Side-chain replacements in a minibinder against a DinB family protein

The starting design is an 81-residue minibinder that lays its first helix across a largely helical surface of a DinB family protein from Bacillaceae. All structures and binding effects described here are computed, and none has been measured.

Target sequence: MNGTDTVVLNIKEIRRRSIKVWQAIPDDKLDWKPDKEAMTCVEMVRHVLESEYYYHLAIKNLGSLKEFDSPFEKIPLQSIKDELEFAASYHQQFLDMITTFSEEDLTNIQ

Starting design: EFFVDRLDLTDPKGMKYAYYVLRLEKIIIKAAASNPKQYEKVLKRYLEFEDKLEENGEDISDEDFEGLEFEFDENGNPIEV

A model of the two together, with the target as the first chain:
Amino acid sequence: MNGTDTVVLNIKEIRRRSIKVWQAIPDDKLDWKPDKEAMTCVEMVRHVLESEYYYHLAIKNLGSLKEFDSPFEKIPLQSIKDELEFAASYHQQFLDMITTFSEEDLTNIQ
Amino acid sequence: EFFVDRLDLTDPKGMKYAYYVLRLEKIIIKAAASNPKQYEKVLKRYLEFEDKLEENGEDISDEDFEGLEFEFDENGNPIEV
């Protein structure tokens, strides 16, 4: 069982499906939110993409993040397409990390 | 893909679907990063909710989604928040 390959494959497929939904959101609905206290759609897209960077850093530093200096927070909110382009290298970085970590964990659990 | 092609994003219920897809993605990212050995359990819960979204789309509530959010206990098992 290539459990690491399966996890990465599932993340890639889920992301591919999600991107189709996200890119279908009309430009005039990017500021839409389900209730007054929620993030908007474009804010939520960035939040999701930034979380891959956050978890990569947290794992790299063994969970020790006193300050989170995020490159995502240094640019203004953009279109969904631009957010995806900005995040592409961080997404790959997250996948590469999962491959490494998951292989070691799966081997130890068996 | 077939589901996505039929999603009506001019409808507030369709927009709610799109938003919950965003939240589901964050859940799976957290699971993969936090507890890879429990990933299969989280993936199963994710797929069950995705089926529910497709079947019940007009009446999905925040309560339905909140059952998918979790923290991890000392042993690495997901717990509901």

Target residues are labelled as such; all others belong to the binder. Along the first helix, Met15, Tyr19 and Leu22 cover a hydrophobic patch that includes target Ile25, Trp32 and Met44, while Glu25 pairs with target Arg15. The N-terminal loop and second helix add flanking contacts. Each mutant is compared with the parent sequence, the best design up to that point.

1. Replacing Ala18 with Thr, Leu22 with Ile, Ile29 with Leu and Tyr39 with Pro is predicted to be deleterious. Ile22 and Pro39 keep their predecessors' partners, and Thr18 adds target Val21. Leu29 trades target Phe94 for Tyr55, and Ala33 also loses target Phe94, so poorer coverage of that ring may contribute.

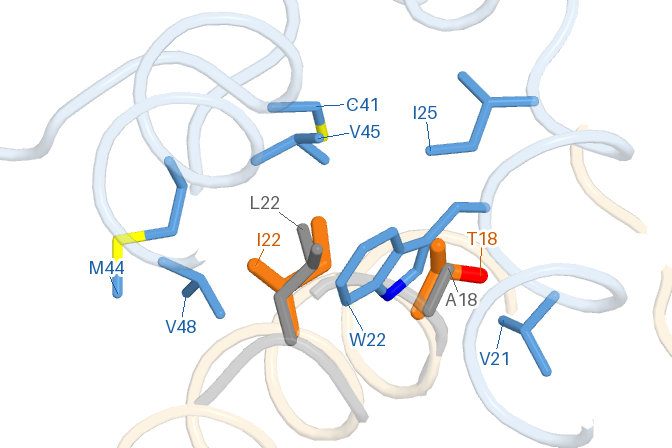
Leu22 to Ile and Ala18 to Thr near target Val21, Trp22, Ile25 and Met44, with old side chains gray, new ones orange and target residues blue. Dashes in these pictures mark polar contacts in a single prediction; a bond that most other predictions lack is treated as absent in the text.

2. Glu25 to Gly, Ile28 to Glu, Ala33 to Ile and Pro36 to Leu together are predicted to be very harmful. No reliable complex is modelled. Gly25 cannot keep the salt bridge to target Arg15 or the hydrogen bond to target Ser18, and nothing obvious substitutes for them.

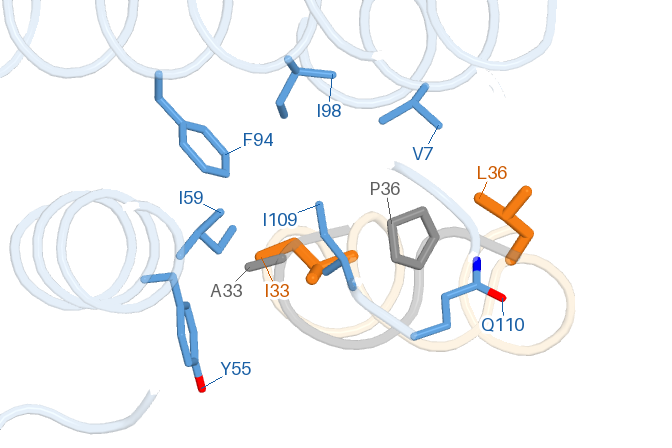
Ala33 to Ile and Pro36 to Leu near target Tyr55, Phe94 and Ile109.

3. The combination of Val4 to Met, Ala18 to Ile, Tyr19 to Glu and Ala32 to Ile is predicted to be strongly deleterious. The binder's placement becomes uncertain. Tyr19 lies against target Trp32, Pro34 and Met44, where a carboxylate would probably be a poor substitute for an aromatic ring.

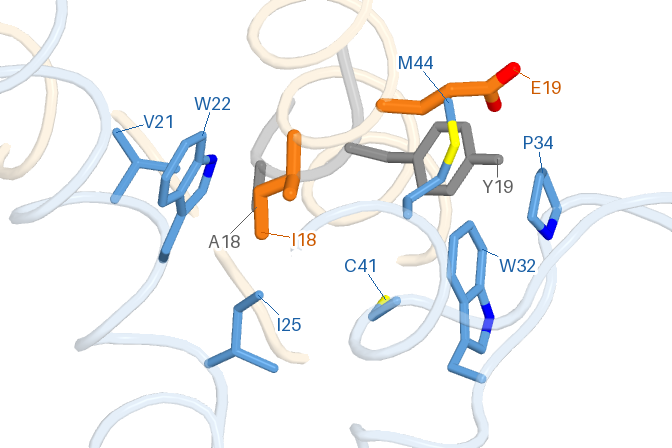
Tyr19 to Glu and Ala18 to Ile near target Ile25, Trp32, Pro34 and Met44.

4. Lys26 to Ala, Ile28 to Gly and Leu47 to Lys are jointly predicted to be beneficial, and this mutant becomes the parent sequence. Position 26 largely withdraws from target His47 and Ser51, position 28 leaves target Ile14, and position 47 stays outside the interface. Meanwhile Lys16, Tyr20 and Glu25 reach target Trp32, Pro34 and Ile14, respectively. Smaller side chains may let the helix settle differently.

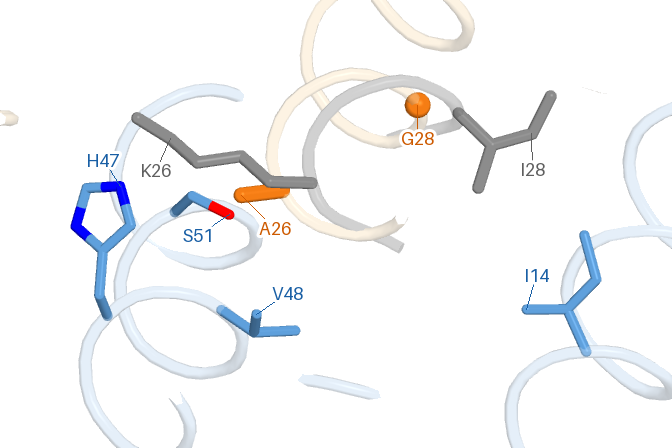
Lys26 to Ala and Ile28 to Gly near target Ile14, His47 and Ser51.

5. Changing Ile29 to Ser and Asn75 to Val is predicted to be harmful. Ile29 touches target Val48, Ser51, Glu52 and Phe94, whereas the short serine reaches only Glu52. Position 75 has no lasting contact in either form, making the lost packing the likelier cause.

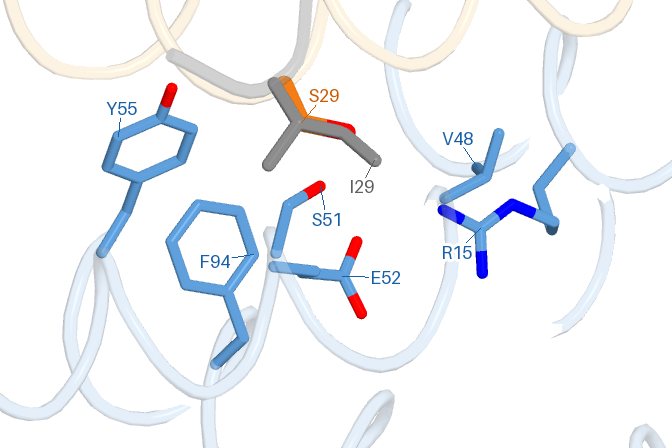
Ile29 to Ser near target Val48, Ser51, Glu52 and Phe94.

6. For Asp5 to Glu with Ala32 to Asn, the effect is predicted to be highly deleterious. The model finds no dependable binding position. Glu5 retains the charge that pairs Asp5 with target Lys20, so suspicion falls more on Asn32, which may be too bulky beside target Ile11.

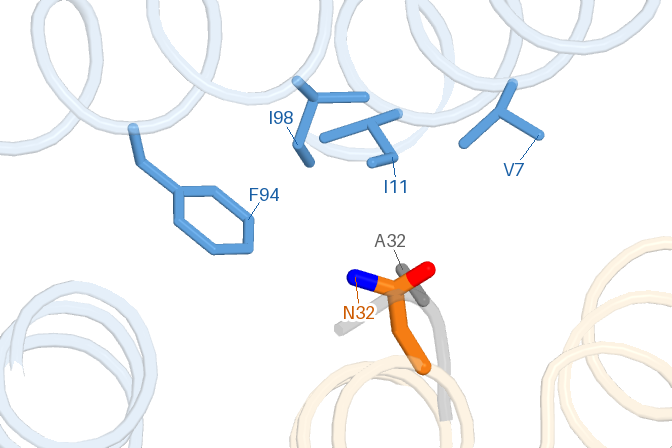
Ala32 to Asn near target Val7, Ile11, Phe94 and Ile98.

7. Tyr19 to Phe, Ala33 to Gly and Pro36 to Asn are predicted to be severely harmful as a set, leaving the arrangement of the complex unresolved. Phe19 lacks the hydroxyl that bonds to the backbone of target Met39. Gly33 removes a methyl group from target Phe94 and may loosen the helix, while Asn36 replaces a proline resting on target Leu106.

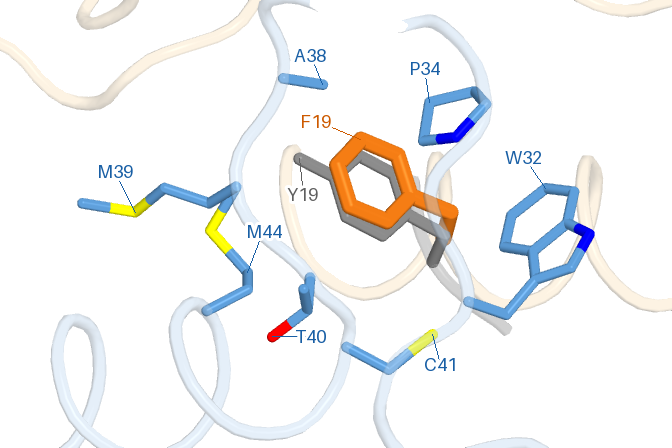
Tyr19 to Phe near target Trp32, Pro34, Met39 and Met44.

8. A mutant carrying Met15 to Lys, Ala32 to Leu and Asn77 to Asp is predicted to be strongly deleterious. It has no well-defined pose. Lys15 would bring a positive charge to target Ile25, Trp32 and the like-charged Lys29, and position 32 again receives a larger residue. Either could be responsible.

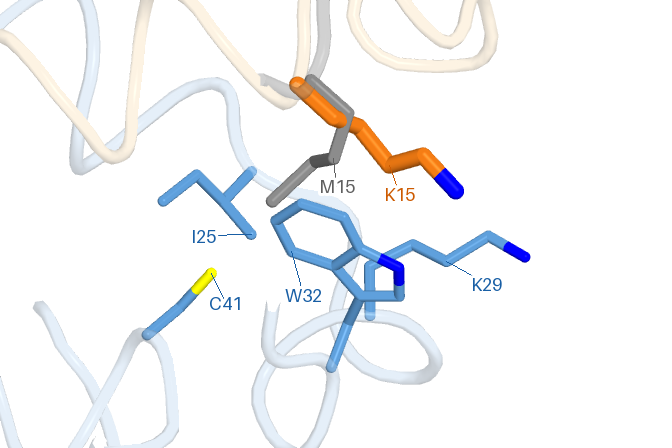
Met15 to Lys near target Ile25, Lys29 and Trp32.

9. Replacing Leu9 with Arg, Lys30 with Gly and Glu50 with Pro is predicted to be very harmful. Arg9 abandons target Ala24 and Ile25, Gly30 only grazes target Tyr55, and Pro50 gives up the salt bridge to target Arg17. Glycine and proline may also destabilize their helices.

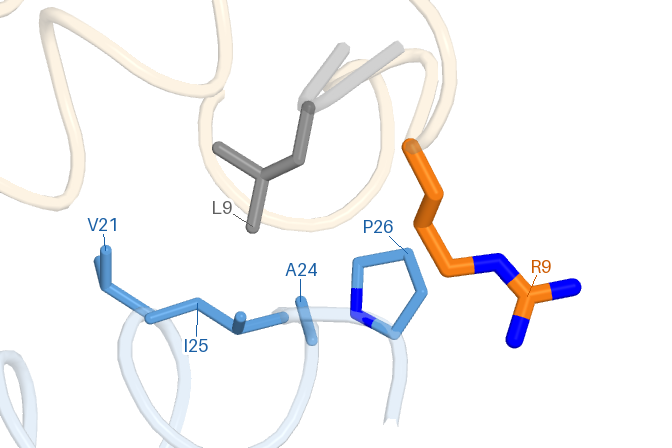
Leu9 to Arg near target Ala24, Ile25 and Pro26.

10. Tyr19 to Phe, Lys30 to Gln, Leu43 to Phe and Glu80 to Asp together are predicted to be highly deleterious. Gln30 gains a hydrogen bond to target Tyr55, Phe43 adds target Ile14, and Asp80 stays clear of the target. Phe19 keeps the ring's packing but loses the bond to target Met39. As in mutant 7, this suggests that the hydroxyl matters, although neither mutant isolates it.

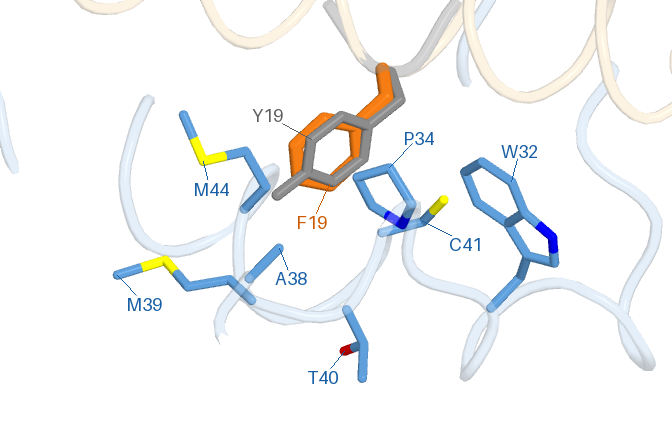
Tyr19 to Phe beside target Trp32, Met39, Cys41 and Met44.

11. The pair Ser34 to Thr and Glu40 to Lys is predicted to be helpful and is carried forward. Thr34 brushes target Tyr55, position 40 remains off the interface, and Val4 gains target Arg17. These small differences do not clearly explain the result.

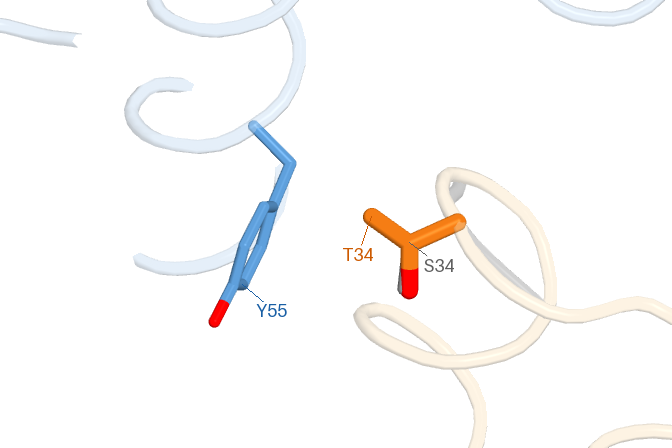
Ser34 to Thr near target Tyr55.

12. Glu1 to Gln, Val4 to Leu, Leu22 to Met and Ala33 to Arg are predicted to be beneficial in combination, giving a new parent sequence. Ala33 touches only target Phe94, whereas Arg33 extends along target Val7, Ile98, Phe101 and Ser102, pairs with target Asp5 and bonds to the backbone of target Ile98. The flexible Met22 adds target Cys41 to leucine's partners. These gains plausibly outweigh the loss of Glu1's salt bridges to target Arg16 and Lys20, and of position 4's contact with target Val21.

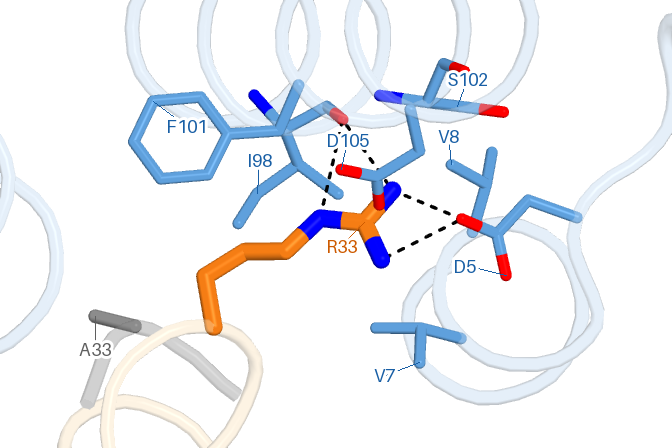
Ala33 to Arg near target Asp5, Val7, Ile98 and Phe101.

13. Changing Glu25 to Asp, Leu43 to Arg, Tyr46 to Met and Glu50 to Asp is predicted to be severely harmful. Both aspartates keep their salt bridges, but the shorter Asp25 no longer reaches target Ser18 or Val48. Met46 leaves target Ile14, and Arg43 scarcely meets target Asn10. Preserving charge pairs appears insufficient when the surrounding contacts thin out.

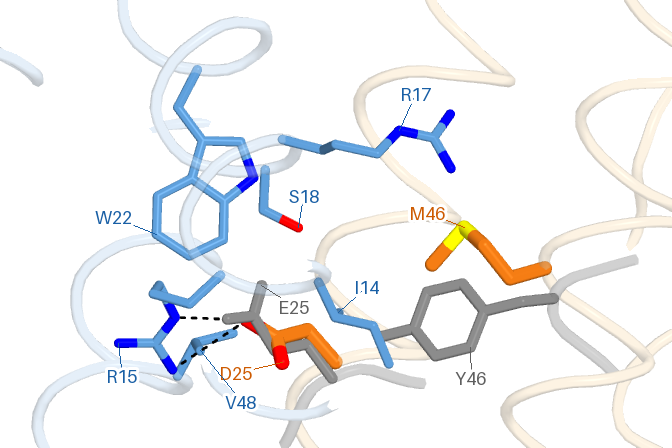
Glu25 to Asp and Tyr46 to Met near target Ile14, Arg15, Arg17 and Ser18.

14. Met15 to Ile with Met22 to Phe is predicted to be strongly deleterious. No convincing docked structure emerges. Met15 lies on target Lys29 and Trp32, and Met22 fits among target Trp22, Cys41, Met44, Val45 and Val48. A branched chain or rigid ring may follow these surfaces less well.

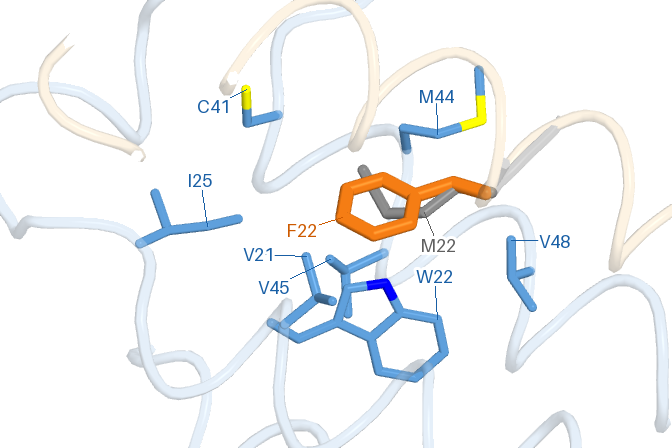
Met22 to Phe near target Trp22, Cys41, Met44 and Val48.

15. Together, Leu4 to Ile, Tyr19 to Leu, Ile29 to Lys and Lys30 to Glu are predicted to be very harmful, and the binding mode is again undetermined. Leu19 offers neither the ring that covers target Trp32 nor the hydroxyl for target Met39. Lys29 may also be repelled by nearby target Arg15.

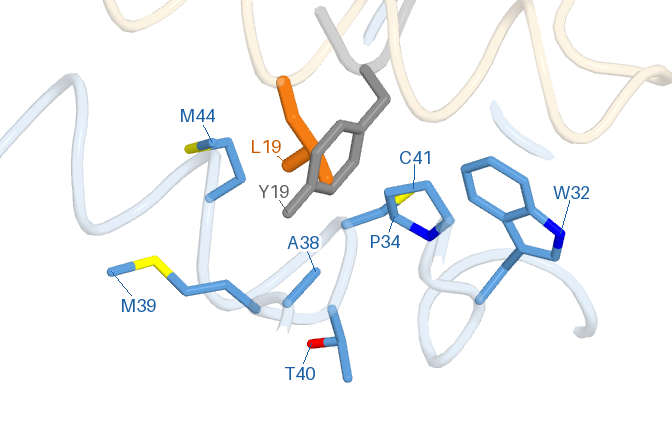
Tyr19 to Leu near target Trp32, Pro34 and Met39, with the mutant superposed on the parent's pose.

16. Arg23 to Leu, Glu25 to Ala, Ile29 to Glu and Ala32 to Ser are jointly predicted to be beneficial, and the mutant becomes the parent sequence. The binder shifts, and Glu29 takes over Glu25's salt bridge to target Arg15 and hydrogen bond to target Ser18, despite lying near the like-charged target Glu52. This handover may explain why losing Glu25 is tolerated here, unlike in mutant 2. Ala25 rests on target Ser18, Leu23 meets target Met44 more fully than arginine does, and the small Ser32 fits against target Asn10 and Ile11.

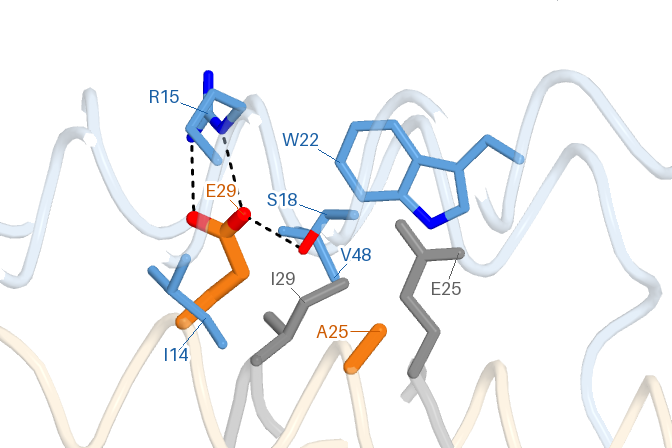
Ile29 to Glu and Glu25 to Ala near target Arg15, Ser18 and Val48, with the earlier binder superposed on the mutant's pose.

The best design combines the replacements of mutants 4, 11, 12 and 16. It is predicted to bind far better than the starting design, with a confidently modelled interface.

Final design: QFFLDRLDLTDPKGMKYAYYVMLLAAIGEKASRTNPKQYKKVLKRYKEFEDKLEENGEDISDEDFEGLEFEFDENGNPIEV

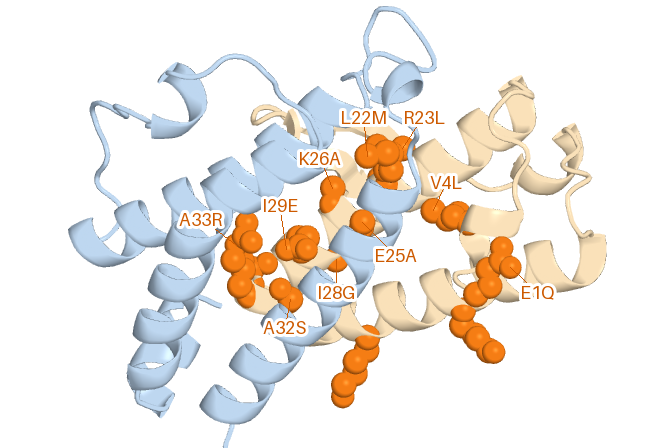
The whole final complex, with the target pale blue, the binder pale orange and side chains that differ from the start as orange spheres.

The predictions favor a first helix that covers the target's patch around Ile25, Trp32, Cys41 and Met44 with flexible methionines at 15 and 22, leucine at 23 and tyrosine at 19, whose hydroxyl reaches the target Met39 backbone. They also favor a glutamate that engages both target Arg15 and Ser18, from position 25 or, in the shifted pose, 29. Small residues suit positions 26, 28 and 32. Arginine suits 33, where it finally lies against target Ile11, Glu52, Tyr55 and Phe94. On the flanks, nonpolar Phe2, Leu4 and Leu9 cover target Val21, Ala24 and Pro26, while Tyr39 and Tyr46 cover target Ile14.

The predictions argue against replacing Tyr19, placing charges at 9 or 15, putting anything larger than serine at 32, using isoleucine or phenylalanine at 22, and shortening or removing the glutamate without a substitute. Because every mutant carries several replacements, each of these preferences remains an inference.